Designing a minibinder for 3-hydroxyacyl-CoA dehydrogenase from Microbacteriaceae

Target sequence: MPDPRPLVTNLARCVIEILAGARDIEQIARWVSDEVYRHLLKRCVLATRARSARSASAPRPTFSVGAVRLTEPDAGVVEAVVVMHGRARSRAVAIRLEAMGARWRATAIHVL

Starting binder sequence: MSELDKLYEELKSLKESGFDSDEKIDKLSDILIAVTAFAKISESKKVKQYMSIFNYMIDNFGDEFEKVLKILKNNNPKLFEAFLKIFNALKKKQ

Predicted complex (target, then binder):
């Protein structure tokens, strides 16, 4: 199995950018389950509507990656937390990966 | 050693450190964020480990931990709400 650490780090960065309207969800579609994809898409639509109500363009997120913590609670399962440091606050992206053949696929993503 | 065991050891090391209150608050905030996020995706597994970490923060960092919670409530209310929901749910399971 490939190292899950680069994947969860990249997914976390991408998800933050997607929700901010700065990245296309299709760029991560192959790495997430259909359920996660639909959940993120719904959140993107809601975020876009909120920005439109303020007549705002998509903000450019400025985050640095902090701690990346992983555990394997079961065979073929990774639970990961990526801490993201922004100007105003730190956020956490919690990711569950499940093995799918020789690849990882995210079956849960929570932005906190 | 599991990641939760490592986080618990980080708390013990922080308690024994020579860091000032502001630095302890910063590090405690990062630990709280991480533990809360893990609890969110673990579907209530490892209740004892999560409660041990939360109780250690409460029992050993009292004033610093209360300040961390106040800062979190003001600066990241979504994460604060997640902490409260998880903590209360875990207490019910004990």
């Amino acid at each position: 199995m490939p190292d899950p650490r680069p994947l969860v780090t990249n997914l976390a960065r991408c998800v933050i950018e997607i929700l901010a309207g700065a990245r296309d969800i299709e760029q991560i579609a192959r790495w997430v389950s259909d359920e996660v994809y639909r959940h993120l898409l719904k959140r993107c639509v809601l975020a876009t509507r909120a920005r439109s109500a303020r007549s705002a363009s998509a903000p450019r997120p400025t985050f640095s990656v902090g701690a990346v913590r992983l555990t394997e609670p079961d065979a073929g399962v990774v639970e990961a937390v990526v801490v993201m440091h922004g100007r105003a606050r730190s956020r956490a992206v919690a990711i569950r990966l499940e093995a799918m053949g020789a690849r990882w696929r995210a079956t849960a993503i929570h932005v906190l | 050693m599991s990641e939760l065991d490592k986080l618990y050891e980080e708390l013990k090391s922080l308690k024994e450190s020579g860091f000032d209150s502001d630095e302890k608050i910063d590090k405690l905030s990062d630990i709280l964020i991480a533990v809360t996020a893990f609890a969110k995706i673990s579907e209530s597994k490892k209740v004892k480990q999560y409660m041990s970490i939360f109780n250690y923060m409460i029992d050993n960092f009292g004033d610093e931990f209360e300040k961390v919670l106040k800062i979190l409530k003001n600066n990241n209310p979504k994460l604060f709400e997640a902490f409260l929901k998880i903590f209360n749910a875990l207490k019910k399971k004990q």

All structures and outcomes described here are predictions from a structural model, and none has been verified by measurement.

1. What is your verdict on D30S: a help, a hindrance, or neither for binding? Prediction: neither, really. D30, in the binder's second helix, has no lasting contact with the target, and serine only grazes the target's R69. Removing the charge from this short side chain seems to matter little, and the starting design remains the parent sequence.

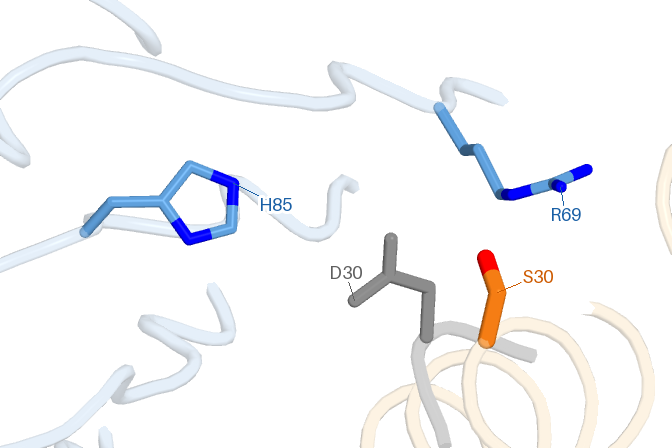
D30S near the target's R69 and H85, with the old side chain in gray, the new one in orange and target residues in blue. Dashes in these pictures mark polar contacts in a single prediction; the text counts only contacts that most of the models share.

2. Tighter or looser binding after A37E? Prediction: much looser. A37, also in the second helix, rests against V81 on a target strand. With glutamate, the model cannot place the binder with confidence. A long, charged side chain probably has neither room nor a polar partner where alanine's methyl group meets this nonpolar surface. A37 stays.

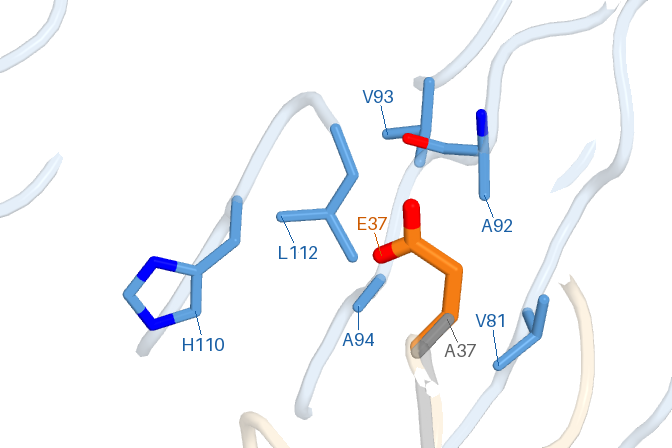
A37E overlaid on the parent's pose, with the target's V81, A92, A94 and L112.

3. How would you characterise the impact of L7D on the bound state? Prediction: it is destabilised. L7, in the first helix, lies against the target's R69. Aspartate forms a salt bridge with that arginine, but the binder's E3 loses its own, and the binder's K78 loses a hydrogen bond to the backbone of target V111. The new charge pair apparently replaces an existing one while giving up leucine's nonpolar contact, so L7 is retained.

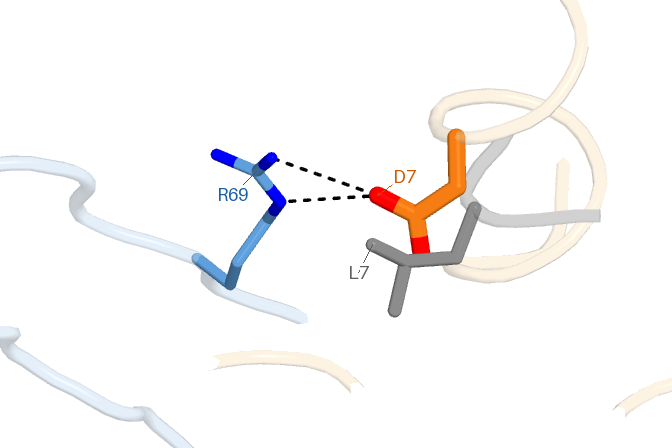
L7D beside the target's R69.

4. Is L79I a help, a hindrance, or neither? Prediction: neither. L79, in the binder's fourth helix, touches the target's L112, and isoleucine does the same. The hydrogen bond from binder K78 to target V111 disappears at no evident cost. An aliphatic side chain of equal size seems to serve equally well, and the parent sequence is unchanged.

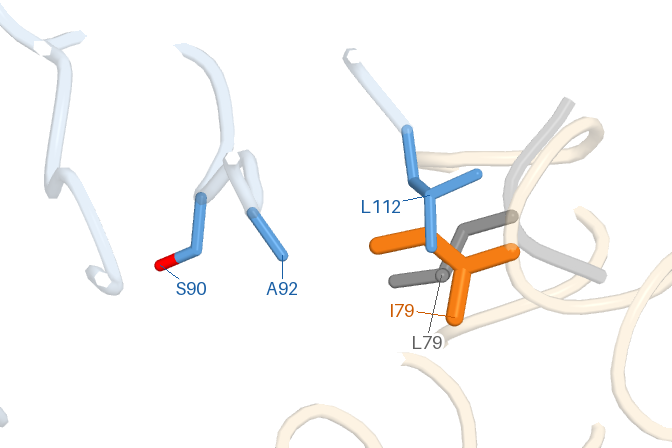
L79I with the target's S90, A92 and L112.

5. Is binding tighter or looser with D30E? Prediction: tighter. Where aspartate makes no steady contact, glutamate reaches far enough to brush the target's A67, V83 and H85. The binder's I41 also gains contact with target R96 and A108. Since the short serine makes no difference here, extra reach is a plausible explanation. D30E joins the parent sequence.

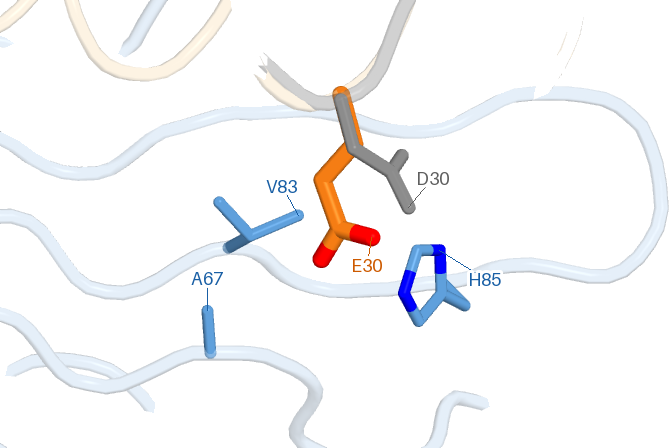
D30E with the target's A67, V83 and H85.

6. What does L79Y do to the bound state? Prediction: it destabilises it. Tyrosine still meets the target's L112, while the hydrogen bond between binder K78 and target V111 is lost. L79I loses that bond without penalty, so the likelier problem is a bulky ring with a polar tip in a spot suited to an aliphatic group. Leucine stays.

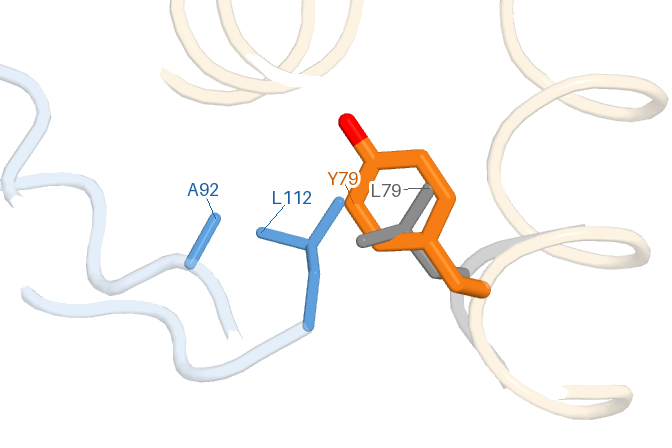
L79Y with the target's A92 and L112.

7. Would you call A37N a help, a hindrance, or neither? Prediction: a major hindrance. In place of alanine's contact with the target's V81, there is no reliable bound arrangement at all. Asparagine is neutral, so charge alone cannot account for the trouble at this position. Added bulk, perhaps made worse by polarity, fits both this variant and A37E. The mutation is dropped.

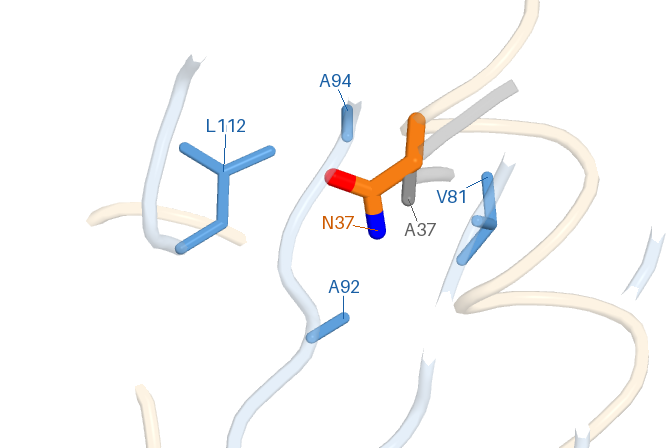
A37N among the target's V81, A92, A94 and L112.

8. Tighter or looser after I33K? Prediction: looser. I33, one turn from A37 along the second helix, sits against the target's A92. Lysine gives up that contact and only skims target S90, while the binder's I41 loses touch with target A108. A charged side chain is probably a poor cover for this largely nonpolar patch. I33 is kept.

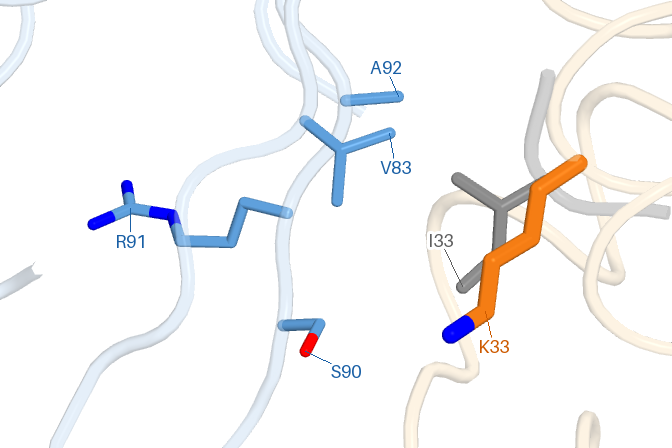
I33K with the target's V83, S90, R91 and A92.

9. How does the bound state respond to S29K? Prediction: it is stabilised. Neither serine nor lysine at this second-helix position touches the target consistently, so the contacts do not explain the gain. Lysine generally favors a helix more than serine does, and an effect on the binder's own fold is one possibility. S29K is carried forward alongside D30E.

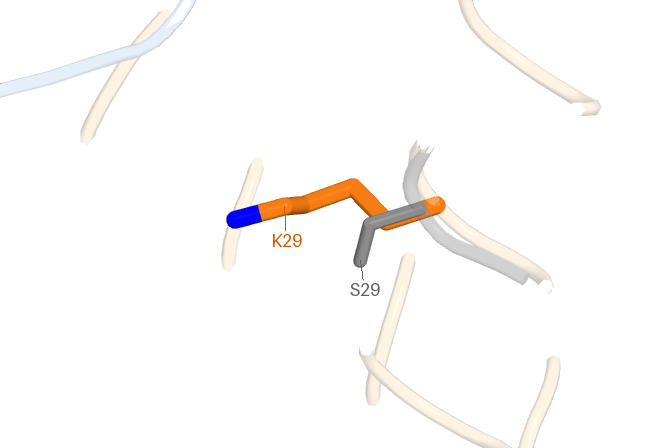
S29K, with no target residue close enough to be drawn.

10. Your verdict on A37P: help, hindrance, or neither? Prediction: a severe hindrance. Alanine's fit against the target's V81 again gives way to a complex the model cannot settle on. Proline is nonpolar, but its ring takes more room than a methyl group and removes a backbone hydrogen bond donor. It may both crowd the site and distort the helix. Alanine remains.

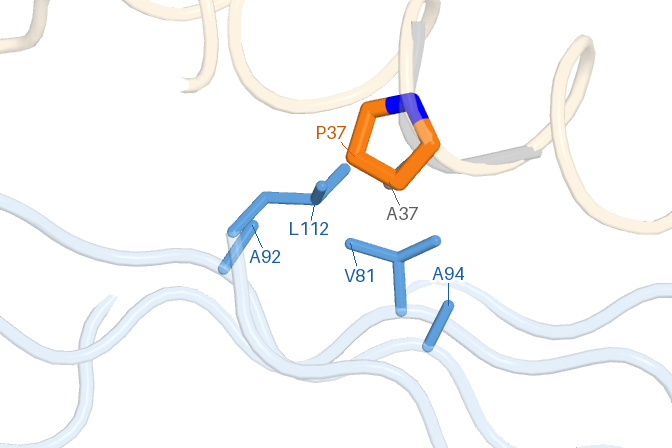
A37P with the target's V81, A92, A94 and L112.

11. Does K40V make binding tighter or looser? Prediction: tighter. K40, in the second helix, lies against the target's H110 and L112, and valine keeps the same partners. The gain therefore may come from the character of the side chain: a compact hydrophobic group can cover a leucine and a histidine ring without bringing a charge into the interface. K40V enters the parent sequence.

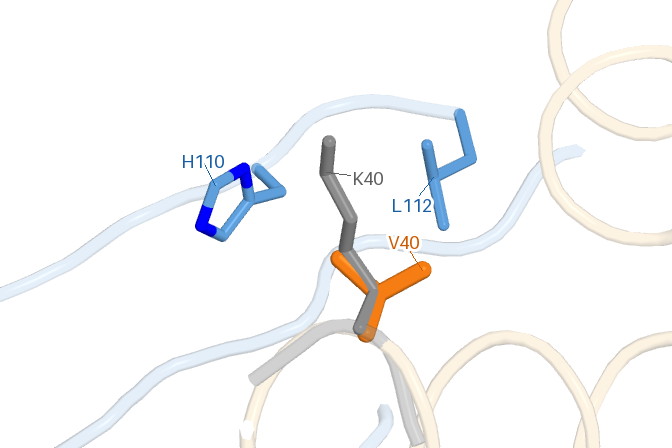
K40V beside the target's H110 and L112.

12. How would you describe the effect of S42L on the bound state? Prediction: it is destabilised. S42, in the loop after the second helix, lightly touches the target's E79. Leucine presses more fully against it, and the binder's E30 gains contact with target A67 and V83, including a hydrogen bond to the A67 backbone. These additions do not translate into a benefit, perhaps because leucine shields a carboxylate from water and cannot hydrogen bond to it. Serine stays.

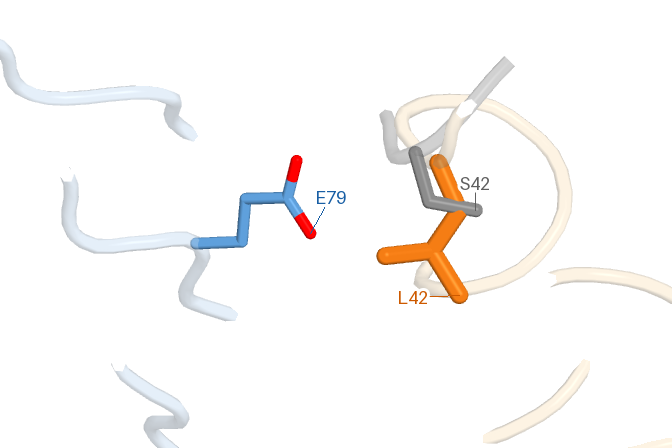
S42L next to the target's E79.

13. Does F38W help, hinder, or do neither? Prediction: it hinders. F38, in the second helix, covers the target's R69, T71, A80 and V81. Tryptophan extends this footprint to target L70 and E79, and some contacts appear elsewhere, but the binder's I41 parts from target A108. The larger, rigid ring may shift how the helix sits on the strands. The mutation is not kept.

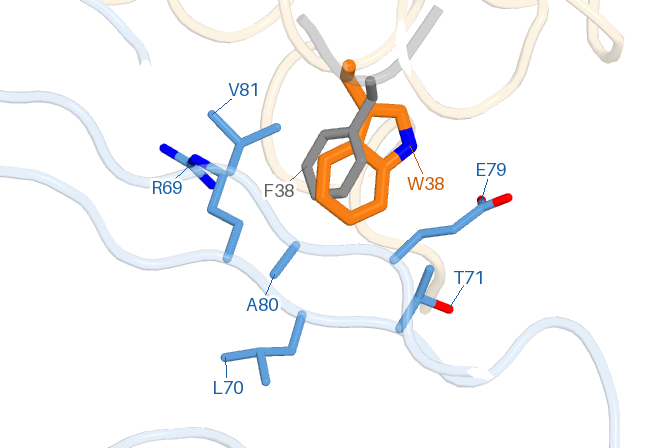
F38W with the target's R69, L70, T71, E79, A80 and V81.

14. Tighter or looser binding with L79A? Prediction: looser. Alanine still touches the target's L112, and binder residues T36 and A82 now meet it too. However, the binder's V40 loses L112, and its I41 loses target R96 and A108. The smaller side chain seems to let the interface rearrange unfavorably. With isoleucine tolerated and tyrosine disfavored, a medium size looks best, and L79 remains.

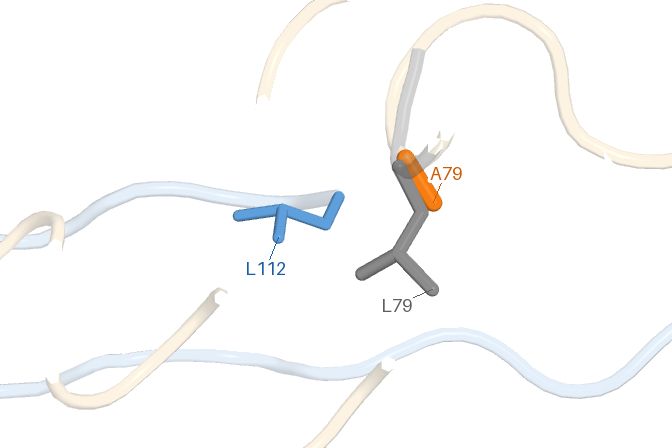
L79A beside the target's L112.

15. What is the impact of F38M on the bound state? Prediction: it is stabilised. Methionine keeps phenylalanine's contacts with the target's R69, T71 and V81 but lets go of A80. The binder's E30 now lies against target A67 and V83 and hydrogen bonds to the A67 backbone. Those E30 contacts also appear with S42L, so they are unlikely to be the whole reason. Given the result with tryptophan, a slimmer, flexible side chain probably fits better here. F38M is adopted.

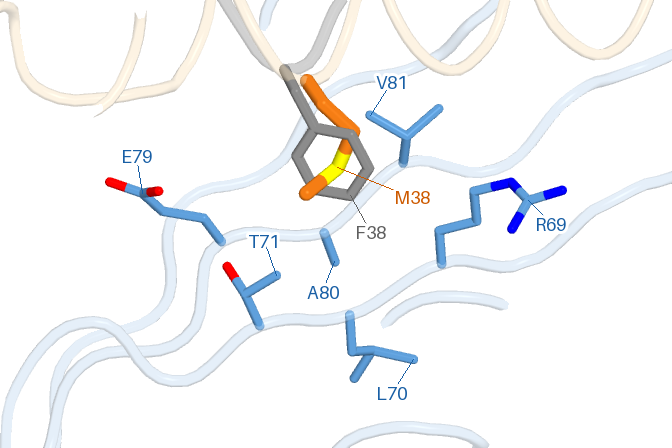
F38M with the target's R69, L70, T71, E79, A80 and V81.

16. Where would you place A37G: a help, a hindrance, or neither? Prediction: neither, really. Glycine trades alanine's firm contact with the target's V81 for faint ones with V81, A94 and L112, and the binder's M38 gains target E79. Tolerance of glycine, set against glutamate, asparagine and proline, suggests that staying small matters more than the methyl contact itself. The parent sequence keeps alanine.

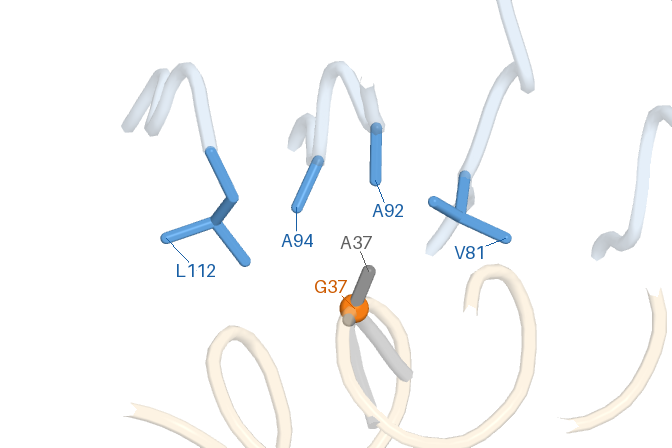
A37G with the target's V81, A92, A94 and L112.

17. Is binding tighter or looser after I33M? Prediction: about the same. In the current parent sequence, I33 contacts the target's V83, S90 and A92. Methionine holds on to S90 and exchanges the others for R91. Lysine also leaves A92 yet is disfavored, which suggests that hydrophobic character counts for more here than the exact partners. I33 stays.

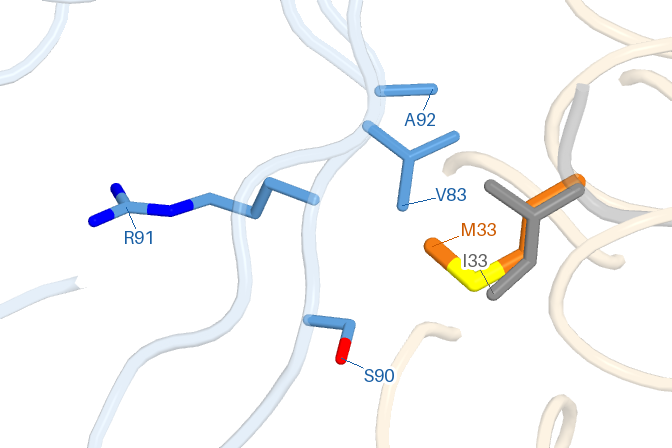
I33M with the target's V83, S90, R91 and A92.

18. How would you characterise the bound state after I41A? Prediction: destabilised. I41, at the end of the second helix, spans the target's E79, A94, I95, R96 and A108. Alanine manages only glancing contact with target E79, A94 and H110. It most likely leaves unfilled a space that the branched hydrophobic side chain occupies well, so isoleucine is retained.

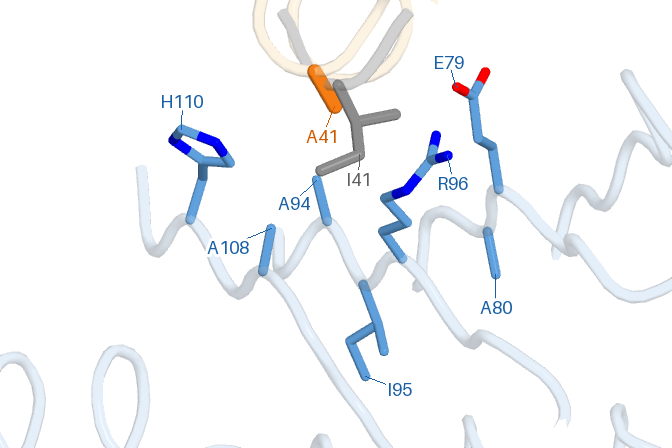
I41A with the target's E79, A94, I95, R96, A108 and H110.

19. What do you make of A34F: help, hindrance, or neither? Prediction: a hindrance. A34, in the second helix, sits just within reach of the target's R69, V81 and V83. Phenylalanine contacts these more fully and adds target A67, but the binder's E30 loses its contacts with A67 and V83, including the backbone hydrogen bond. The ring appears to displace its neighbor from that patch. A34 is kept.

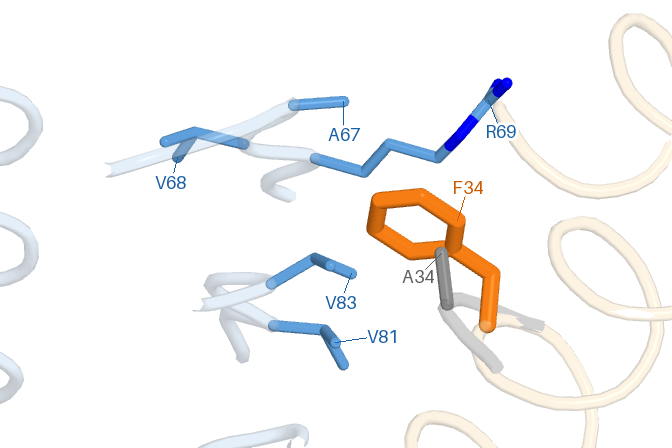
A34F with the target's A67, V68, R69, V81 and V83.

The best design is the variant from step 15, S29K+D30E+F38M+K40V, which is predicted to bind far better than the starting design, with a confidently modelled interface.

Final binder sequence: MSELDKLYEELKSLKESGFDSDEKIDKLKEILIAVTAMAVISESKKVKQYMSIFNYMIDNFGDEFEKVLKILKNNNPKLFEAFLKIFNALKKKQ

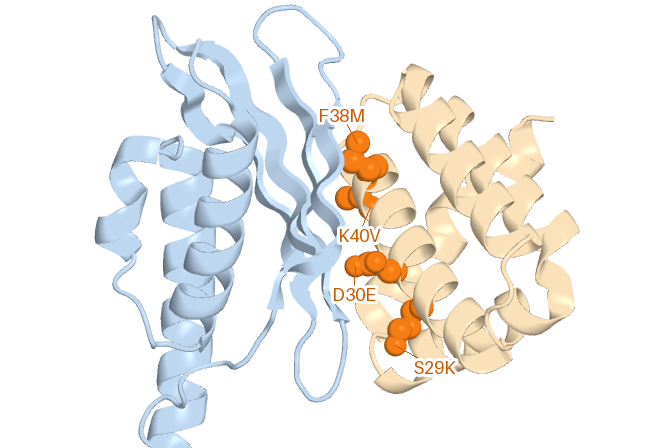
The final complex, with the target in pale blue, the binder in pale orange and the side chains that differ from the start as orange spheres.

The predictions favor a binder that lays its second helix closely across the target's strands, with each side chain sized to its spot. On the binder, position 37 should be alanine or glycine over target V81, and position 34 does better as alanine than as phenylalanine. Around this small center, hydrophobic side chains carry the interface: isoleucine or methionine at 33 near target S90, methionine at 38 against R69, T71 and V81, valine at 40 against H110 and L112, and isoleucine at 41 against A94 and its neighbors. From the fourth helix, leucine or isoleucine at 79 suits target L112.

At the edges, the predictions favor glutamate at 30, which in the final model hydrogen bonds to the target's H85 and A67 backbone, and serine at 42, which hydrogen bonds to target E79. The binder's E3 and E10 form salt bridges with target R69, with L7 providing nonpolar contact. Lysine at 29 is favored without touching the target.

The main thing to avoid, according to the predictions, is a larger polar residue or proline at 37. Also disfavored are aspartate at 7, lysine at 33, leucine at 42, large rings at 34, 38 or 79, and trimming 41 or 79 to alanine. A wider footprint or a new salt bridge is not expected to help if it disturbs the fit of the residues around it.